# Tuning a nanobody against a DUF4258 domain-containing protein

The starting design is a 125-residue nanobody whose CDR3 loop lies along an exposed strand of its target, a DUF4258 domain-containing protein from the Microgenomates group. Every structure and binding change described here comes from computer prediction, with nothing measured in a lab.

Target sequence: MKIILTKHVLKRLEERNIKGVWAKQCAKEPDFVFPAGDNKKAYLKDLGKNYLKVIIVEEGVNLVILTAYWFAKSRLKRYNPN

Starting nanobody: QVQLQESGGGLVQAGGSLRLSCAASGRTDSLYSMGWFRQAPGKEREFVATIRLSSGSTYYTDSVKGRFTISRDNAKNTVYLQMNSLKPDDTAVYYCAAADIIILRSTNDELYNYWGQGTQVTVSS

In silico complex, binder last:
Amino acid sequence: MKIILTKHVLKRLEERNIKGVWAKQCAKEPDFVFPAGDNKKAYLKDLGKNYLKVIIVEEGVNLVILTAYWFAKSRLKRYNPN
Amino acid sequence: QVQLQESGGGLVQAGGSLRLSCAASGRTDSLYSMGWFRQAPGKEREFVATIRLSSGSTYYTDSVKGRFTISRDNAKNTVYLQMNSLKPDDTAVYYCAAADIIILRSTNDELYNYWGQGTQVTVSS
Repeated sequence: MKIILTKHVLKRLEERNIKGVWAKQCAKEPDFVFPAGDNKKAYLKDLGKNYLKVIIVEEGVNLVILTAYWFAKSRLKRYNPN
Repeated sequence: QVQLQESGGGLVQAGGSLRLSCAASGRTDSLYSMGWFRQAPGKEREFVATIRLSSGSTYYTDSVKGRFTISRDNAKNTVYLQMNSLKPDDTAVYYCAAADIIILRSTNDELYNYWGQGTQVTVSS
């Protein structure tokens, strides 16, 4: 299994104050995963203050990081029966 | 929607064993993870264990590791919690929970969409 993070994507992550090593760690060991349509998945990892959300496409044995965002923990949807 | 029904709670002596069951019904094809939480009187609800339904991958809170085992039977849409070497501190209402996302290593109950009514487990000394 190989994690692919291109220079172009890394530059966009750095503009959001996201280190490439954090995105790779999230791809390796996510805490939870949302489906994101088609062949995309959202991998999320708790980094303390926020979750890191990494959008990934599986290409054979490779995980391709498309982008990443900080994801506020308060944005998690709770079950609300009413 | 999904309905969850727990069973198997009861009174057991310390050192004993008990097996909880949680049957899911309704739109169960939307579920990716199921788990157990517990709440003792006067305390906050705490995470016990979770299982990924597709793979059987599990995660446990530290205080139950080695004593509790979560498992699933996908044909019956049911998960189980085998509780061995029970202690008085395990006394609580145990809740089954289910999620429409894959949960691997998180203890956060906000990730779970559906909840059962709970089953009482009482461990006497």

Numbering runs sequentially along each chain and follows no antibody scheme. The binder's Ile102 pairs backbone to backbone with target Val33, while Leu104 and Arg105 do the same with target Asp31. Among the binder's side chains, Ile101 rests against the target's Phe32 and Phe34, Leu104 against Pro30, and Leu111 against Phe32 and Leu76. Binder Asn108 hydrogen bonds to target Tyr51.

Each round tests a mutation in the binder against the parent sequence, meaning the best design so far.

## The paired strand and the patch around target Phe32

Round 1 changes Arg105 to Lys in CDR3, and predicted binding stays about level. Either residue makes the backbone hydrogen bond to target Asp31, as expected for a contact that needs no particular side chain. The binder's Tyr32 and Leu104 pick up contacts with target Pro35 and Asp31, respectively, to no evident benefit. Arg105 stays.

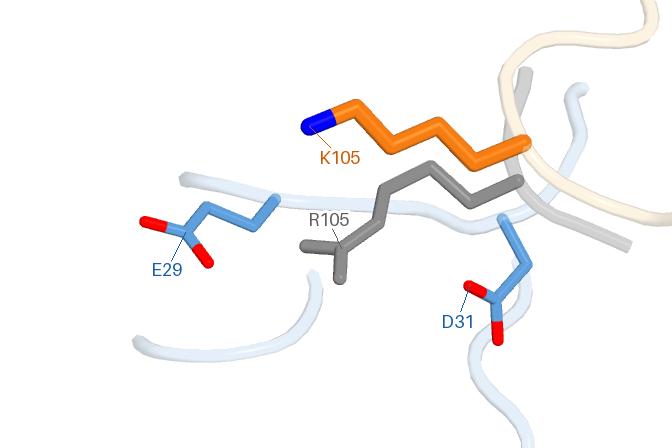
Arg105 to Lys near target Glu29 and Asp31, with the old side chain gray, the new one orange and target residues blue, as in all the close-ups. These views use one predicted model apiece and draw its polar contacts as dashes; the text counts only contacts that most of the models share.

Round 2 takes Ile102 to Trp, which is predicted to bind better. Isoleucine offers only the backbone bond to target Val33. Tryptophan keeps that bond and spreads over the target's Val33, Phe34, Pro35 and Lys41, while binder Leu104 gains contact with target Phe32. A broad ring probably suits this surface because it can cover both the nonpolar residues and the hydrocarbon stem of the lysine. Trp102 joins the parent sequence.

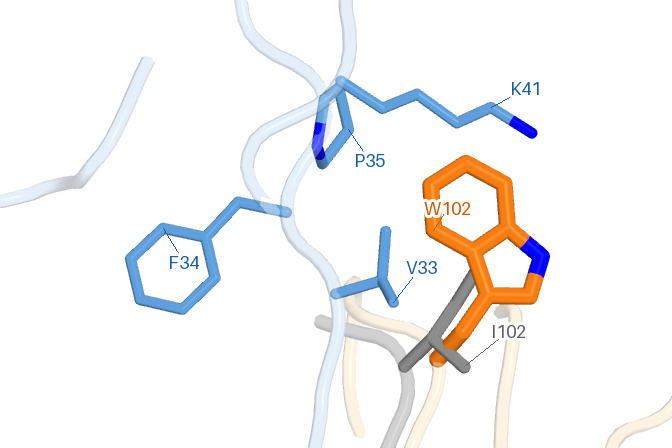
Ile102 to Trp, with target Val33, Phe34, Pro35 and Lys41.

In round 3, Leu111 to Trp underperforms badly in silico. Leucine sits against the target's Phe32 and Leu76, but with tryptophan the model finds no reliable placement for the binder. There are no new contacts to interpret, though the ring may simply be too large for the space. Leu111 is retained.

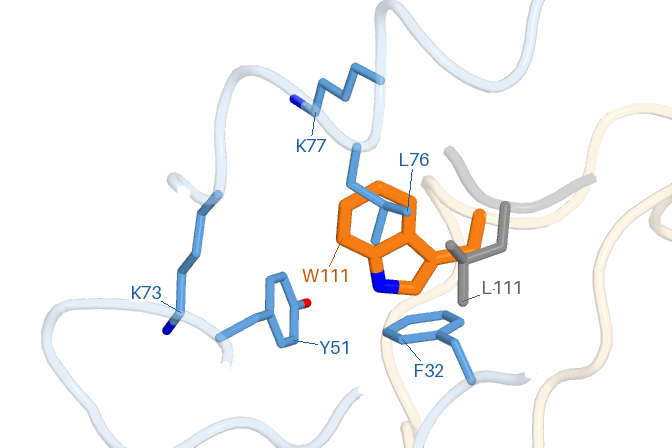
Leu111 to Trp, with target Phe32, Tyr51, Lys73, Leu76 and Lys77.

Round 4, Leu104 to Ile, is predicted to strengthen binding. Isoleucine keeps the backbone bond to target Asp31 and still lies against Pro30 and Asp31, but gives up leucine's contact with Phe32. Elsewhere, binder Leu111 gains a backbone hydrogen bond to target Arg78. Side chains that branch at the beta carbon favor an extended backbone, so isoleucine may seat the loop better, although the local contacts alone don't explain the gain. Ile104 is carried forward.

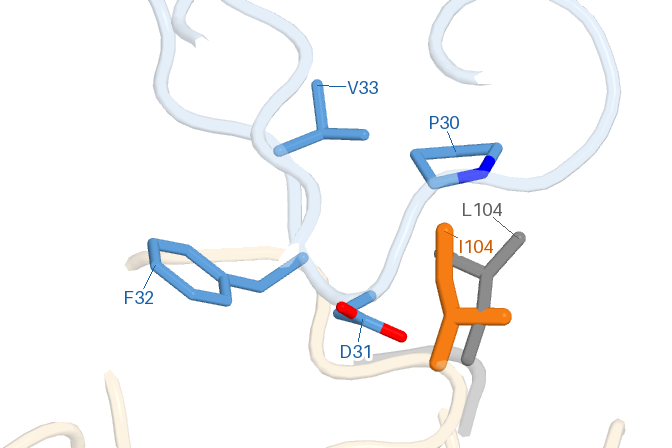
Leu104 to Ile, with target Pro30, Asp31, Phe32 and Val33.

Round 5 turns Ile104 to Thr, and the variant is predicted to bind much worse. The backbone bond survives, but the packing against target Pro30 and Asp31 disappears. Target Arg78 also loses its salt bridge with binder Asp100 and its hydrogen bond with Leu111. Threonine is beta-branched too, so branching alone is not enough, and the loss of contact with Pro30 may be part of the problem. The parent sequence keeps Ile104.

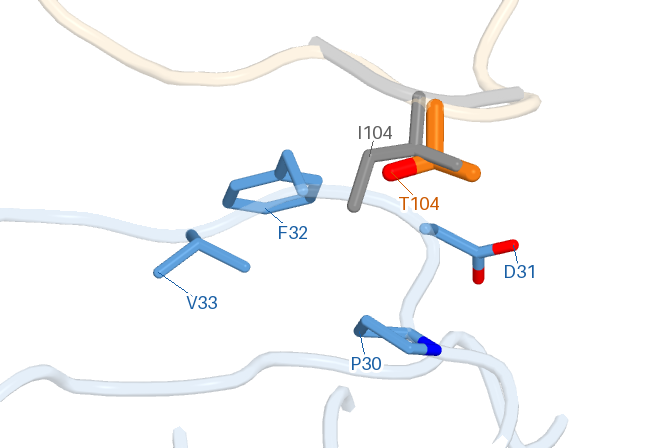
Ile104 to Thr, with target Pro30, Asp31, Phe32 and Val33.

Leu111 to Phe, in round 6, is predicted to weaken binding sharply. Leucine touches target Phe32 and Leu76 and bonds to Arg78, whereas the phenylalanine variant has no dependable docked structure. With both aromatic replacements faring this way, the site seems to prefer a compact aliphatic side chain to a rigid ring. Leucine stays.

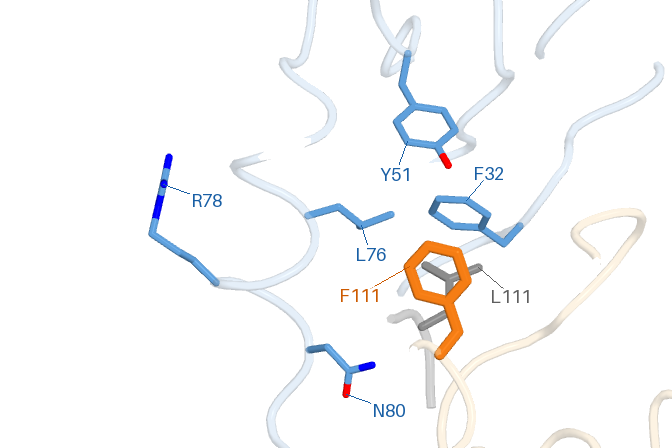
Leu111 to Phe, with target Phe32, Tyr51, Leu76, Arg78 and Asn80.

## The target's C-terminal tail

Round 7 mutates Asp100 to Tyr in CDR3 and outperforms the parent sequence in silico. Aspartate forms a salt bridge with target Arg78, while tyrosine lies along the target's Tyr79, Asn80 and Pro81. Binder Leu111 loses its bond to Arg78, but Ile101 reaches target Tyr79, Ile104 reaches Phe32, and Ser106 makes a backbone bond with Asp31.

Exposed salt bridges often contribute little because water competes for both charges, and aromatic rings stack well against proline. That could explain why the trade pays off. Tyr100 is adopted.

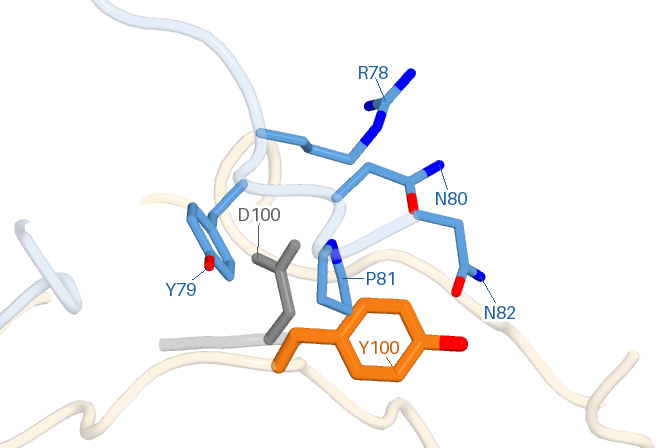
Asp100 to Tyr, with target Arg78, Tyr79, Asn80, Pro81 and Asn82.

With Tyr100 to Met in round 8, the design is predicted to bind worse. Of tyrosine's partners, methionine holds only target Pro81, and binder Asn113 loses a hydrogen bond to the backbone of target Tyr79. A contact gained between binder Trp102 and target Phe34 does not compensate. The tail appears to favor a broad, flat side chain over a thin, flexible one, so Tyr100 remains.

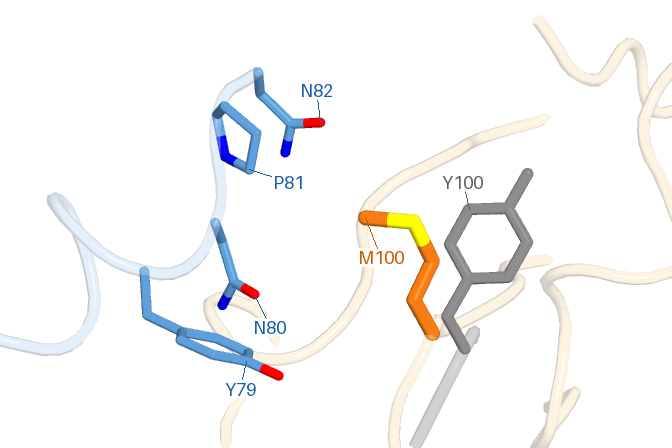
Tyr100 to Met, with target Tyr79, Asn80, Pro81 and Asn82.

## The rim of the interface

Round 9, Asn108 to Leu in CDR3, is predicted to improve binding. In the current parent sequence, asparagine no longer shows its original hydrogen bond and only grazes the target's Tyr51 and Leu76. Leucine grazes the same pair, so the contacts don't account for the result. A nonpolar side chain may be easier to place beside these residues than an amide without a partner. Leu108 goes forward.

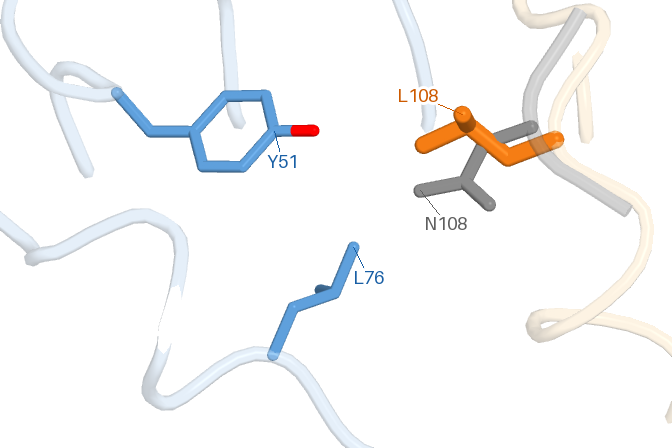
Asn108 to Leu, with target Tyr51 and Leu76.

Round 10 changes the binder's Tyr32 to Lys in CDR1, and it outperforms the parent sequence in silico. Tyrosine brushes target Pro35, while lysine has no consistent contact with the target. Binder Arg105 also stops sitting close to the similarly charged target Lys45. Relief of that repulsion might help, but any effect is indirect and the cause is unclear. Lys32 is kept.

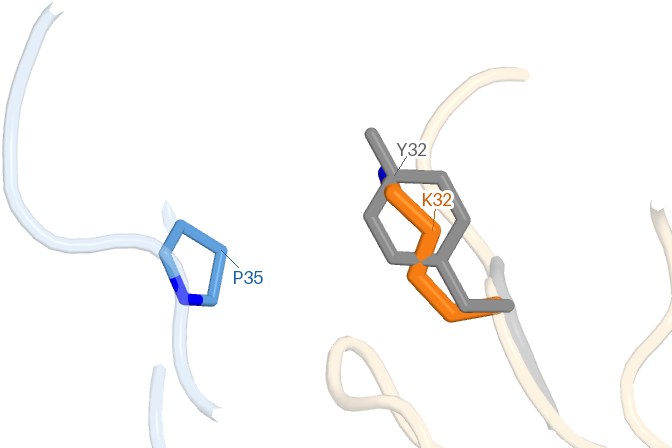
Binder Tyr32 to Lys, with target Pro35.

In round 11, Tyr112 to Glu in CDR3 is predicted to bind far worse. Tyrosine makes only glancing contact with target Arg78, and a negative charge could in principle pair with that arginine. Yet the glutamate variant cannot be docked with any certainty. So light a contact hardly explains this, and the ring may instead help hold CDR3 in shape. Tyr112 stays.

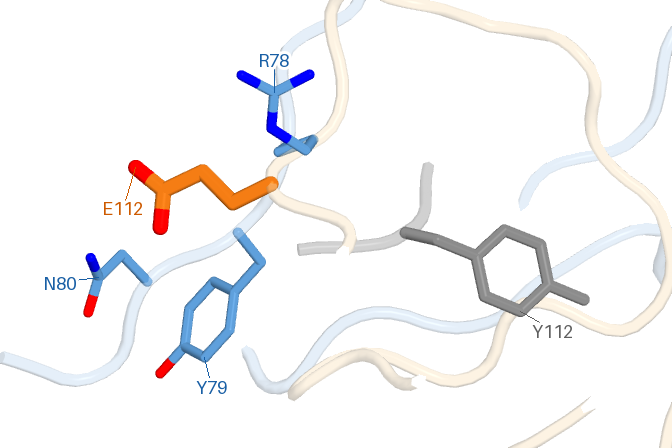
Tyr112 to Glu, with the variant laid onto the earlier design's pose beside target Arg78, Tyr79 and Asn80.

## The strand and its flanks

Round 12 takes Trp102 to Glu, which underperforms in silico. The backbone bond to target Val33 persists, but tryptophan's coverage of Val33, Pro35 and Lys41 is gone, and binder Ile104 loses touch with Val33 as well. Glutamate forms no salt bridge with Lys41, which suggests that the lysine serves better here as a packing surface than as a charge partner. Trp102 is retained.

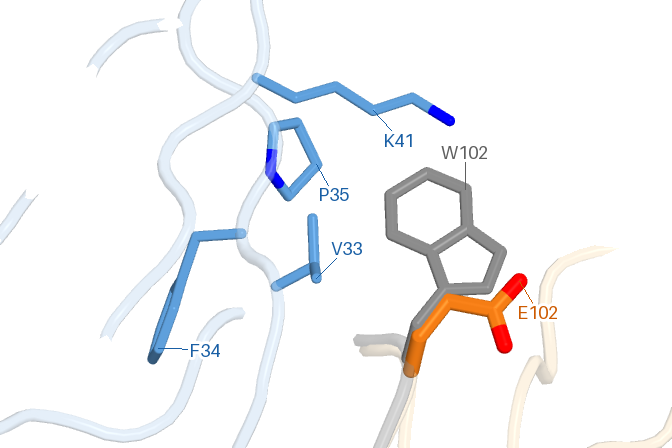
Trp102 to Glu, with target Val33, Phe34, Pro35 and Lys41.

Leu108 to Ile, in round 13, makes no clear difference in silico. Both isomers sit lightly against target Tyr51 and Leu76, consistent with a loose site that accepts either nonpolar shape. Binder Arg105 returns to the vicinity of target Lys45 at no apparent cost, which argues against leaning on that repulsion to explain round 10. Leu108 remains.

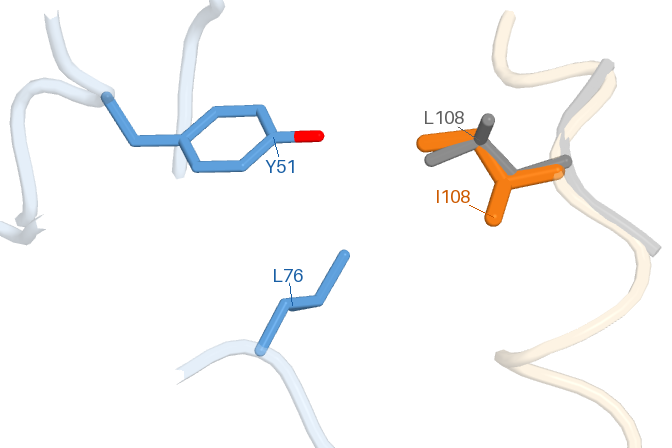
Leu108 to Ile, with target Tyr51 and Leu76.

Round 14 reverts Trp102 to Ile, and the prediction is for much weaker binding. Isoleucine keeps only the backbone bond to target Val33, losing the packing against Val33, Pro35 and Lys41. Binder Ile104 also comes away from target Phe32 and Val33. Binder Arg105 gains a salt bridge with target Asp31 but sits near Lys45. Since neither a charged nor a smaller hydrophobic residue replaces tryptophan, the ring's breadth is probably what counts. Trp102 stays.

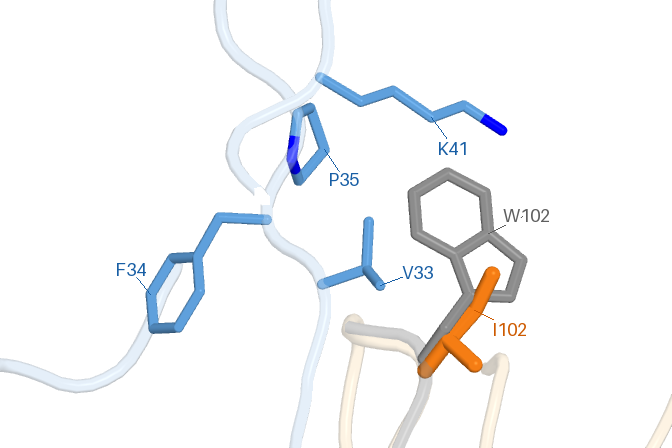
Trp102 to Ile, with target Val33, Phe34, Pro35 and Lys41.

Round 15, Ile104 to Asp, is predicted to bind about as well as the parent sequence. Aspartate keeps the backbone bond to target Asp31 and the contact with Pro30, but drops the packing against Asp31, Phe32 and Val33. Binder Ser106 now rests against Asp31.

Given the threonine result, this shows that polarity is not ruled out here. Aspartate still reaches Pro30 where threonine does not, but the two are tested in different parent sequences, so that explanation is tentative. Ile104 is kept.

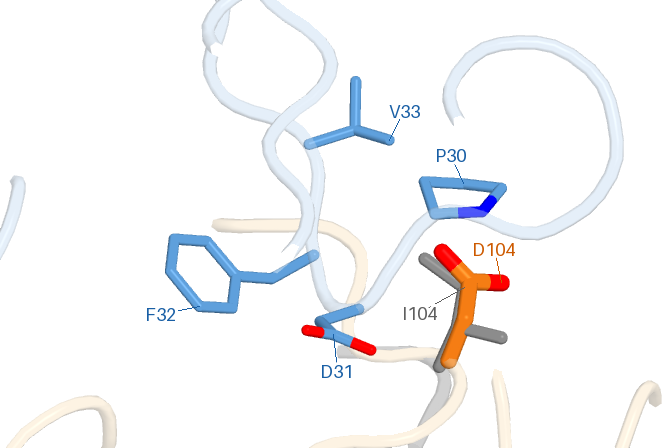
Ile104 to Asp, with target Pro30, Asp31, Phe32 and Val33.

Round 16 trims Tyr112 to Ala, which underperforms by a wide margin in silico. Tyrosine's direct contribution is just a faint contact with target Arg78, yet without it the model again settles on no trustworthy complex. Because alanine is neutral, charge alone is unlikely to explain the glutamate result. A structural role for tyrosine fits both, though the contacts cannot confirm it. Tyr112 is retained.

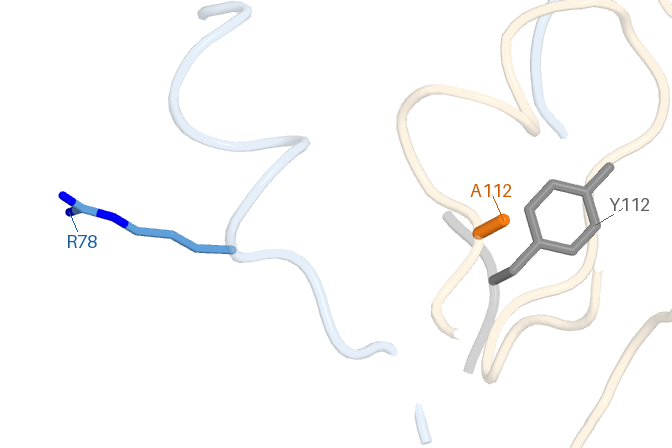
Tyr112 to Ala, with target Arg78.

## What this target wants from a binder

The best design is the one from round 10, combining Tyr32 to Lys, Asp100 to Tyr, Ile102 to Trp, Leu104 to Ile and Asn108 to Leu. It is predicted to bind far better than the starting design, with a confidently modelled interface.

Final nanobody: QVQLQESGGGLVQAGGSLRLSCAASGRTDSLKSMGWFRQAPGKEREFVATIRLSSGSTYYTDSVKGRFTISRDNAKNTVYLQMNSLKPDDTAVYYCAAAYIWIIRSTLDELYNYWGQGTQVTVSS

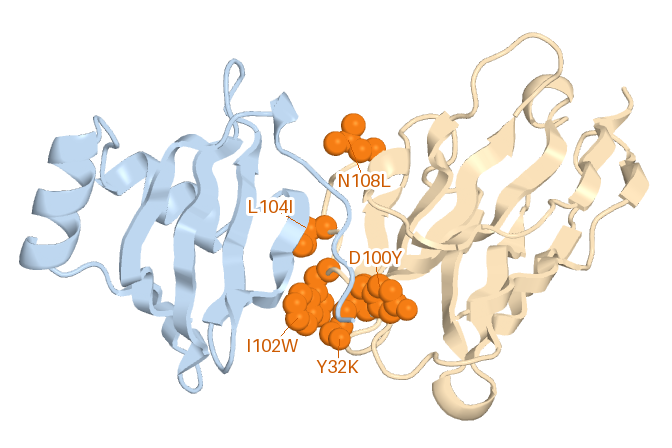
The whole final complex, with the target pale blue, the binder pale orange and the side chains that differ from the start as orange spheres.

The predictions favor a CDR3 that pairs its backbone with target Asp31 and Val33, through binder positions 102, 104 and 105, and covers the surrounding surface with side chains. Broad aromatics are preferred at two sites: Trp102 over target Val33, Pro35 and Lys41, and Tyr100 along the tail from Tyr79 to Pro81, where binder Asn113 adds a hydrogen bond.

Around target Phe32, the favored side chains are mostly aliphatic: Ile101 (never varied), Ile104 and Leu111, with Ser106 also in contact. Position 104 tolerates aspartate in the final background, 105 accepts arginine or lysine, and 108 does equally well with leucine or isoleucine. Lysine is favored over tyrosine at binder position 32, for reasons that remain unclear.

The predictions argue against aromatic rings at 111, threonine at 104, and trading the rings at 100 and 102 for smaller or charged side chains. They also favor leaving Tyr112 in place, however little of the target it touches.